Client: The target is barrier-to-autointegration factor from Littorina saxatilis: MSQSTSQSTTQKHTAFVGAPMTNQPVTAIPGIGKVLGNRLNENGYPDAPAVYGQYLKDGKDPVTFKADMKADCGANSKQQSDCHGAMKEWGDQHFH

The starting antibody Fv, numbered sequentially along each chain, is: VH: EVQLVESGGGLVKPGGSLKLSCAASGFTVGKYYMSWVRQSPEKRLEWVATISRNGDGAYYPDSVKGRFTISRDNAKNTLYLQMSSLRSDDTAIYYCTRDGHYTFSMDYWGQGTILTVSS VL: DIVVTQSPKFMSTSAGDRVSITCKARQDIFGFLNWYQQKPGQSPKLLIYRATNRYTGVPDRFTGSGSGTDFTLTISSVQSEDVADYFCQQGLLRPYTFGAGTKLELK

Here is the predicted structure of the unmutated complex.
């Protein structure tokens, strides 16, 4: 049932993009749970701003950013898309 | 320990070309964005190039775009800067730098190599 | 381009004094502001990254503060080895830009 899945994904996504990113853990990012978050921490991403900084370094290019998330935490294609979508929308709402 | 050692600097006439090298040790260069930063005789720092981990992305400011090319050989743990159409205002110390993952900064700098462009 | 403006250009102080160097960005850089130290005859070294975080090995007397567009590097008790040039740098968006520098001297 897509309704249940959509509500859960939408709730995490909406919470993330609607809030300041300062001091947020990497696990606040859609697509990043405890396992991937621990891997990100181990690979030099202590917090959500570090992941957003990587998105900016990658030139906001979805292909490059998704490849970096796969390399740095093992994100699968859905987790990559969720993470990328959150970075893009956060930036669109907060960077004018 | 992390080390970055630049080489290839020298004296060149305006319009000339030169290639700088940076030998990296103590870390896997392929895991990092790498940059070149130059410092003028007046001590002003200017970012001049950044390259992505696998070399697919290369970025430059307008002051050097079209004249400078950054490249990397990850198998040799080495970074390069090919410079052409050199001008007197390219005279500087050129530093190889590592872009830190979580610092968003140049977290390690080499000792620099000196380029002088003079008639 | 995100211009960053650093002041003062020169600072002459006594050992043990508290000093502050300021850096202003033309737009909000969300704390992506770094500080470098360059001692005479040496290459720059990272001191503070992302506005407030000391890099490894940096003494506690160095403190970064600020947010938005206004940032400060404070040295709580200047020591003789702190004689150097100090540079701020915004790391948010390319082209990455540096302040013009502050030269710190002892009287």

Consultant: Nothing here is measured; every structure and outcome comes from a prediction model.

Client: What happens with VH p.Arg53Ile, VL p.Phe32Leu and VL p.Leu92Asn?

Consultant: This design is predicted to bind much worse than the start, which remains the running best. Originally, VH Arg53 in CDR-H2 forms salt bridges with target Asp68 and Asp72, VL Phe32 rests on target Gly53, and VL Leu92 meets target Leu56 and Phe95. The variant has no reliable pose. Losing charge pairing and hydrophobic contact could each contribute.

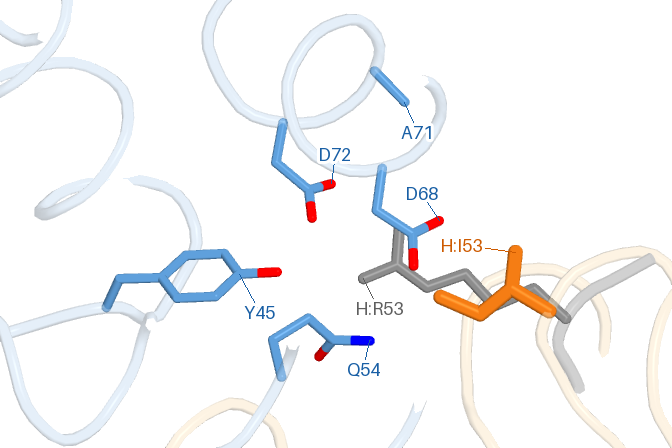
VH p.Arg53Ile is overlaid on the earlier pose near target Asp68 and Asp72, with the old side chain gray, the new orange and target residues blue. The close-ups each come from a single predicted structure, whose polar contacts are dashed; a bond that most other predictions lack is treated as absent in the text.

Client: And VH p.Phe104Gln, in CDR-H3?

Consultant: It is predicted to boost binding and becomes the running best. The ring lay against target Ala50 and Gly53; glutamine instead hydrogen-bonds to the Gly53 backbone. Glycine leaves a helix backbone accessible, which may suit an amide.

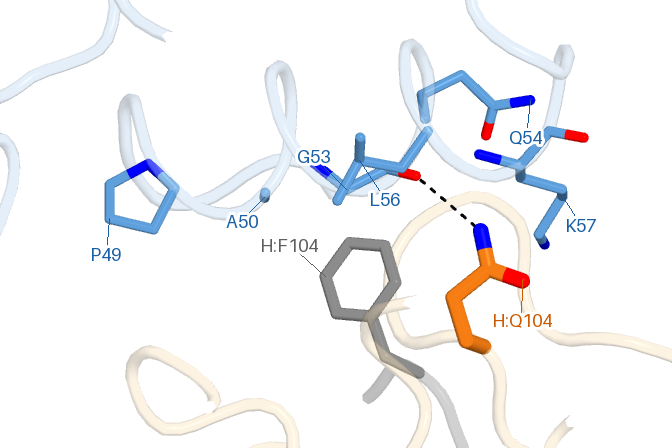
VH p.Phe104Gln is shown with target Ala50 and Gly53.

Client: What about VH p.His101Ile, p.Tyr102Gly and p.Gln104Phe?

Consultant: The combination ranks better, and all three carry forward. VH Ile101 settles against target Tyr45, which histidine only grazed. VH Gly102 largely gives up tyrosine's contacts with target Gly44, Pro46 and Ala50. The restored VH Phe104 trades the hydrogen bond for packing across target Ala50, Gly53, Gln54 and Lys57. The loop may fit more snugly, but no single mutation can take the credit.

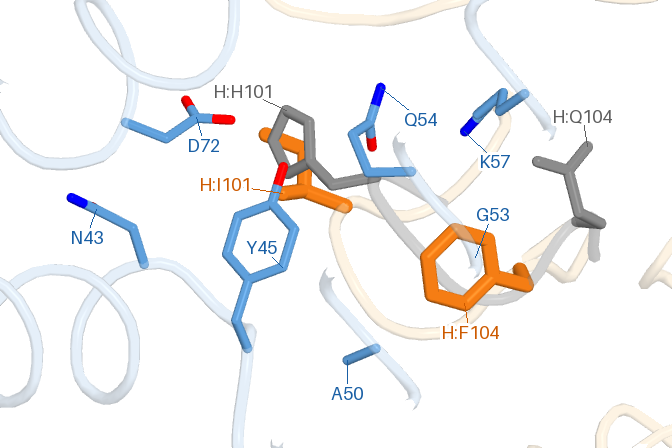
VH p.Gln104Phe and p.His101Ile appear with target Tyr45, Ala50, Gly53 and Gln54.

Client: How do VH p.Gly102Ser, VL p.Arg50Ser and VL p.Leu93Phe fare?

Consultant: They are predicted to diminish binding sharply. VH Ser102 gains a hydrogen bond to the target Gly44 backbone, but VL Ser50 loses arginine's salt bridge to target Asp47. VL Phe93 keeps target Leu56 while losing Phe95, as does its neighbor VL Leu92. These losses plausibly outweigh the gains.

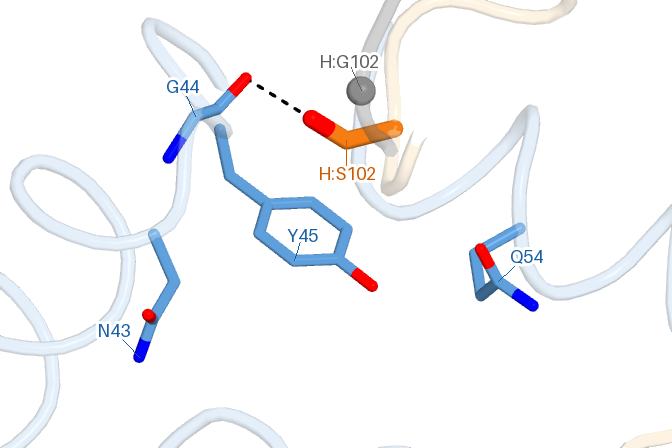
VH p.Gly102Ser is drawn beside target Gly44 and Tyr45.

Client: What does VL p.Gly31Tyr do in CDR-L1?

Consultant: It gives a better predicted binder, the new running best. Glycine made no lasting contact; tyrosine lies against target Asp47 and Pro49 and hydrogen-bonds to Asp47 and the Ala50 backbone. VL Arg50 loses its salt bridge to Asp47, while VH Tyr33 gains a hydrogen bond to target Asp68. A ring with a polar tip seems suited to this partly polar patch.

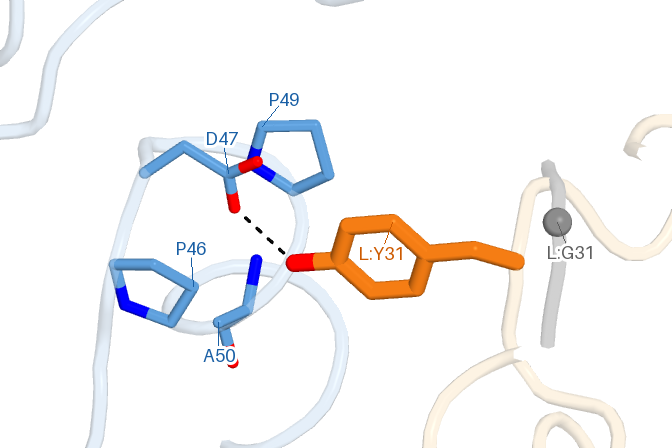
VL p.Gly31Tyr is shown with target Asp47, Pro49 and Ala50.

Client: And VH p.Tyr33Arg with VL p.Tyr31Glu and VL p.Leu92His?

Consultant: This design ranks far worse and has no trustworthy pose. VH Tyr33, in CDR-H1, had packed against target Lys57 and hydrogen-bonded to Asp58 and Asp68. Arginine there might repel Lys57, VL Glu31 might repel target Asp47, and VL His92 brings polarity to a hydrophobic patch.

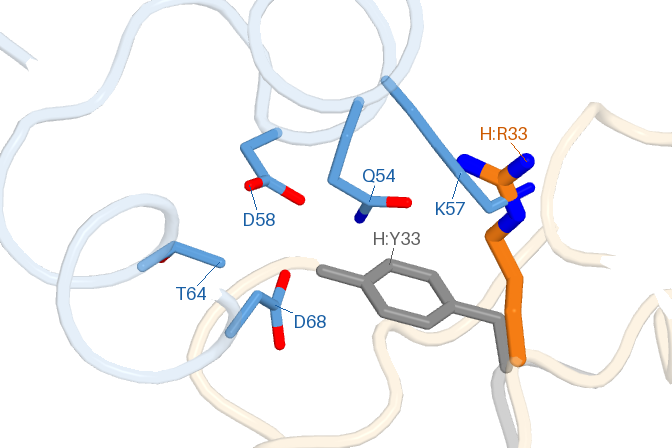
VH p.Tyr33Arg is overlaid on the earlier pose near target Lys57, Asp58 and Asp68.

Client: What of VH p.Ile101Phe, VH p.Gly102Tyr and VL p.Tyr31Phe?

Consultant: They are predicted to bind much more weakly. VH Phe101 leaves target Tyr45 for Asn43 and Gly44, and VH Tyr102 regains its old contacts. Lacking a hydroxyl, VL Phe31 loses the hydrogen bonds and keeps only target Pro49. VH Tyr33 also lets go of target Asp68. Extra ring surface apparently does not compensate.

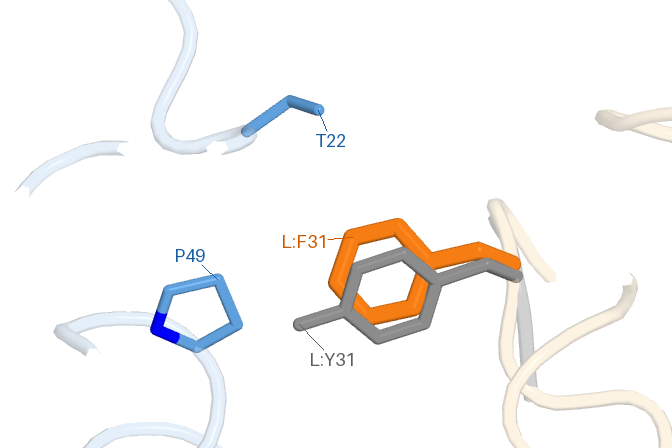
VL p.Tyr31Phe appears near target Pro49, with the earlier binder overlaid on the new pose.

Client: How about VH p.Phe104Ile alone?

Consultant: It is a far poorer predicted binder. Isoleucine keeps target Gly53 and reaches Leu56 but abandons Ala50 and Gln54. Its branched shape may sit badly on this shallow helix face, so hydrophobicity alone seems insufficient.

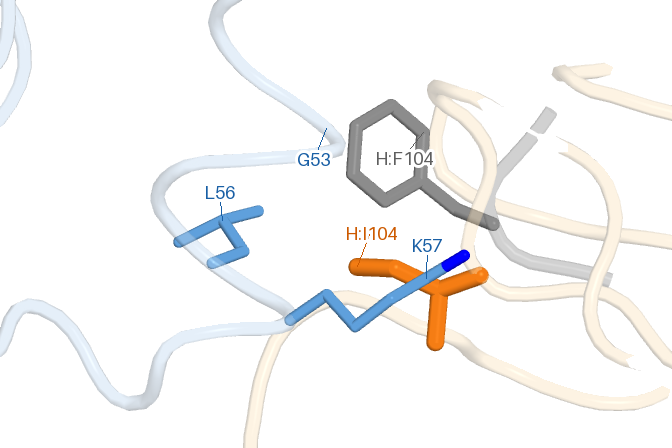
VH p.Phe104Ile appears near target Gly53 and Leu56, with the earlier binder overlaid on the new pose.

Client: And VH p.Ile101Tyr?

Consultant: That ranks worse. Tyrosine leaves target Tyr45 for Asn43 and Asp72, hydrogen-bonding to the latter. Meanwhile VH Tyr33 loses target Asp68, so the new bond may come at the expense of the surrounding fit.

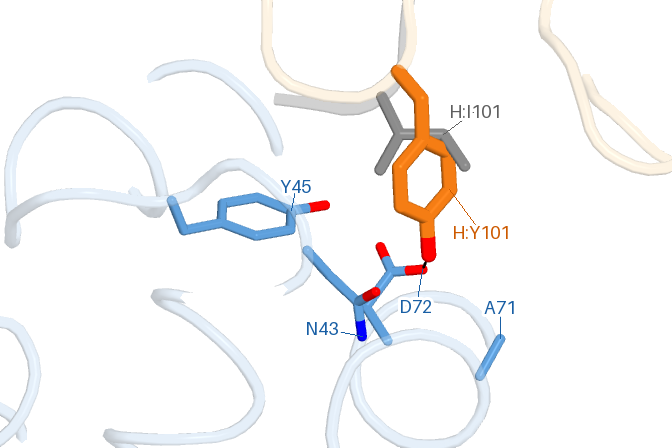
VH p.Ile101Tyr is drawn with target Asn43, Tyr45 and Asp72.

Client: What follows from VH p.Phe104Gly?

Consultant: It is predicted to bind worse. The packing against target Ala50, Gly53 and Gln54 disappears. The drop is smaller than with isoleucine, suggesting that a misfit here costs more than a gap.

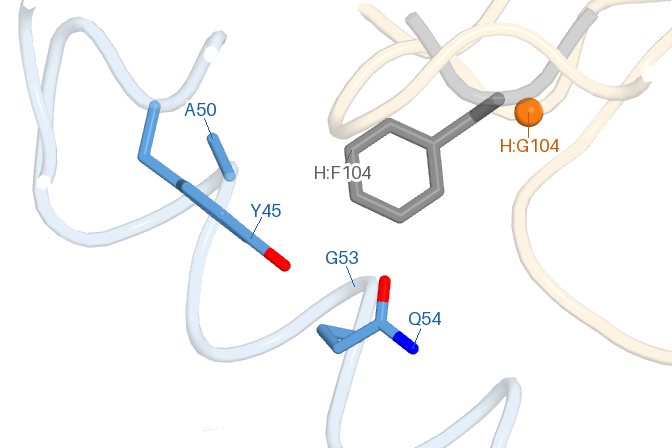
VH p.Phe104Gly is shown opposite target Ala50, Gly53 and Gln54.

Client: What about VH p.Ile101Glu, VH p.Phe104Tyr and VL p.Tyr31Phe?

Consultant: Together they are predicted to diminish binding greatly. VH Tyr104 preserves the ring's packing and adds a hydrogen bond to the target Ala50 backbone. However, VH Glu101 leaves target Tyr45 and puts negative charge near Asp72, VL Phe31 loses its hydrogen bonds, and VH Asp99 loses its salt bridge to target Lys57. Repulsion is one plausible cause.

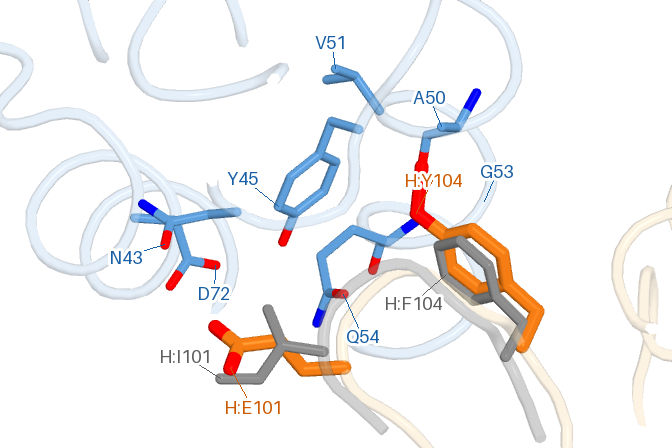
VH p.Phe104Tyr and p.Ile101Glu appear with target Tyr45, Ala50 and Asp72.

Client: And VH p.Tyr33Phe, VH p.Gly102Asn and VL p.Tyr31Phe?

Consultant: The design ranks much worse. VH Asn102 picks up packing against target Gly44. VH Phe33 still touches target Lys57 but cannot hydrogen-bond to Asp58 or Asp68, and VL Phe31 disengages. The hydroxyls probably matter, though neither is removed in isolation.

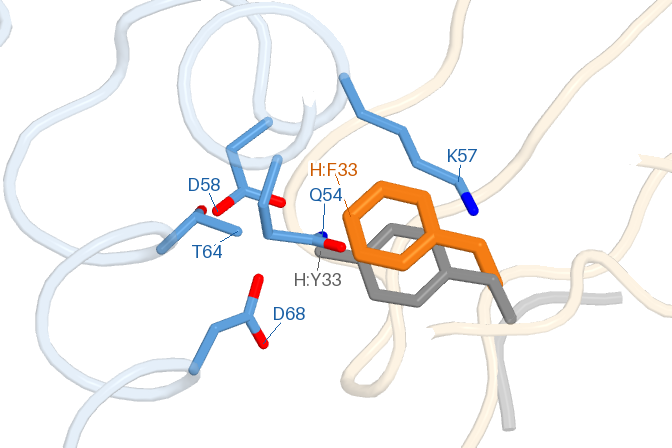
VH p.Tyr33Phe is drawn with target Lys57, Asp58 and Asp68.

Client: How do VH p.Arg53Thr, VL p.Arg50His and VL p.Leu92Phe compare?

Consultant: They make a much poorer predicted binder, with no dependable pose. Threonine cannot reproduce VH Arg53's salt bridges, VL Arg50 had rested on target Pro46, and phenylalanine may crowd target Leu56 and Phe95. The individual effects cannot be separated.

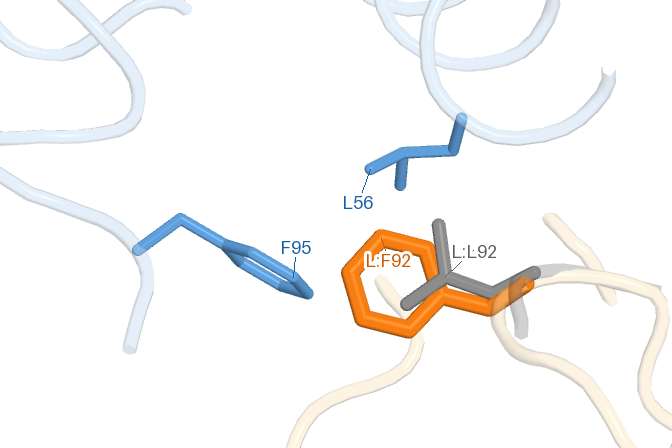
VL p.Leu92Phe is overlaid on the earlier pose beside target Leu56 and Phe95.

Client: What does VL p.Phe32Gly do?

Consultant: It is predicted to bind more weakly. The CDR-L1 ring no longer covers target Gly53, and VH Tyr33 loses target Asp68. New backbone hydrogen bonds elsewhere apparently fail to make up for that.

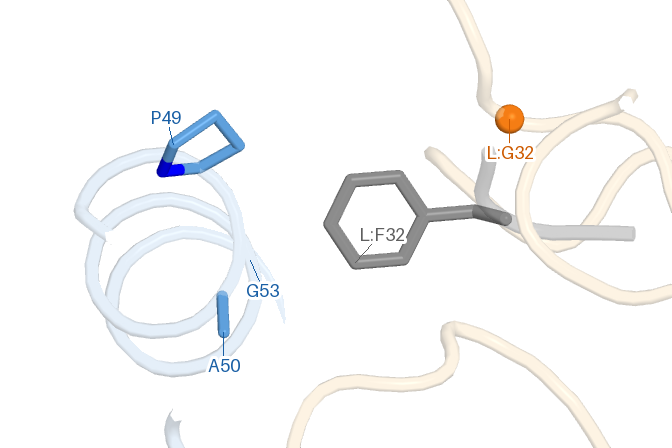
VL p.Phe32Gly is shown with target Pro49, Ala50 and Gly53.

Client: And VH p.Tyr59Phe, in CDR-H2?

Consultant: It ranks about the same, so the running best stands. Tyrosine only brushes target Lys57, Asp58 and Gly59, and phenylalanine just Lys57. The hydroxyl seems to contribute little in this design.

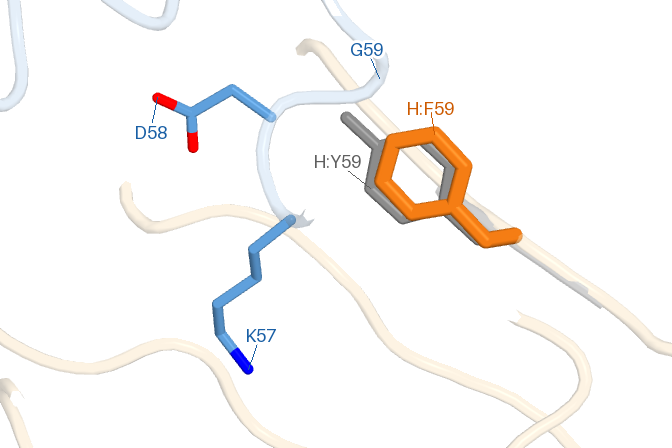
VH p.Tyr59Phe is drawn near target Lys57, Asp58 and Gly59.

Client: What about VH p.Gly57Ala, VL p.Tyr55Phe and VL p.Arg94Lys?

Consultant: This design is predicted to bind more tightly and becomes the running best. In CDR-L3, arginine hydrogen-bonded to the target Lys57 backbone; VL Lys94 reaches the Leu56 backbone too. VH Ala57 skims target Thr64, VL position 55 stays out of contact, and VH Tyr59 gains a hydrogen bond to the target Asp58 backbone. Lysine may suit the exposed carbonyls at this helix end, but its share is uncertain.

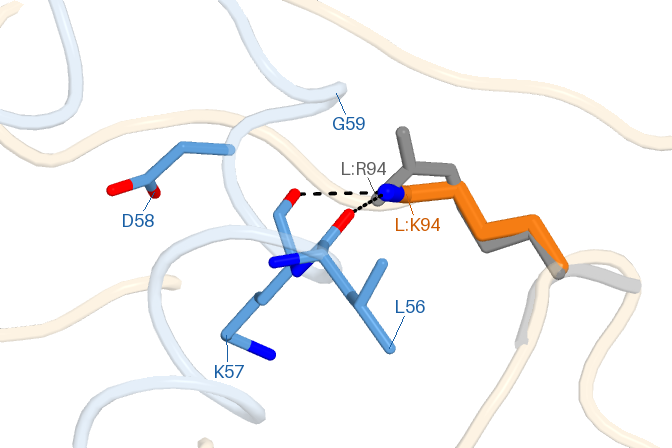
VL p.Arg94Lys is shown with target Leu56 and Lys57.

Client: Which design is best overall?

Consultant: That one, which ranks far better than the start and has a confidently predicted interface. It carries VH p.Gly57Ala, p.His101Ile and p.Tyr102Gly, with VL p.Gly31Tyr, p.Tyr55Phe and p.Arg94Lys.

Its sequence is: VH: EVQLVESGGGLVKPGGSLKLSCAASGFTVGKYYMSWVRQSPEKRLEWVATISRNGDAAYYPDSVKGRFTISRDNAKNTLYLQMSSLRSDDTAIYYCTRDGIGTFSMDYWGQGTILTVSS VL: DIVVTQSPKFMSTSAGDRVSITCKARQDIFYFLNWYQQKPGQSPKLLIYRATNRFTGVPDRFTGSGSGTDFTLTISSVQSEDVADYFCQQGLLKPYTFGAGTKLELK

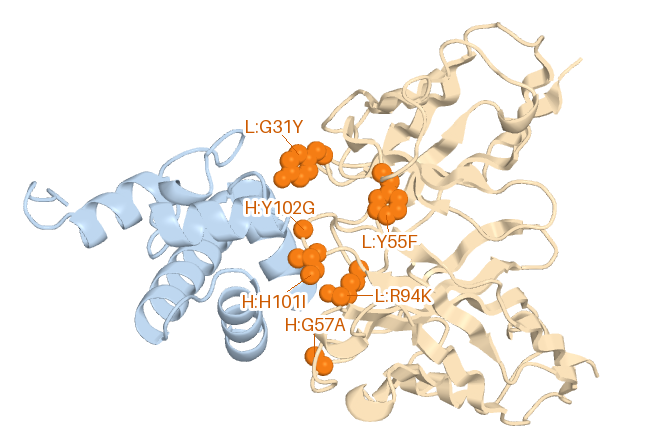
The whole final complex shows the target in pale blue, the binder in pale orange and changed side chains as orange spheres.

Client: What does this target want from a binder?

Consultant: The predictions favor hydrogen-bonding tyrosines at VL 31, facing target Asp47, and VH 33, facing Asp58 and Asp68. They favor rings at VH 104 and VL 32 over target Gly53, although VH Gln104 does well in the starting loop. The best design also sets VH Ile101 against target Tyr45, and VL Phe30, Leu92 and Leu93 on the Leu56–Phe95 patch. VH Arg53 pairs with target Asp68 and Asp72, VH Asp99 with Lys57, and VL Lys94 with the Leu56–Lys57 backbone.

They disfavor isoleucine or glycine at VH 104, glycine at VL 32 and tyrosine at VH 101. On weaker evidence from combined mutations, avoid acids near the target's aspartates, replacing VH Arg53 or VL Leu92, and stripping the hydroxyl from VH Tyr33 or VL Tyr31.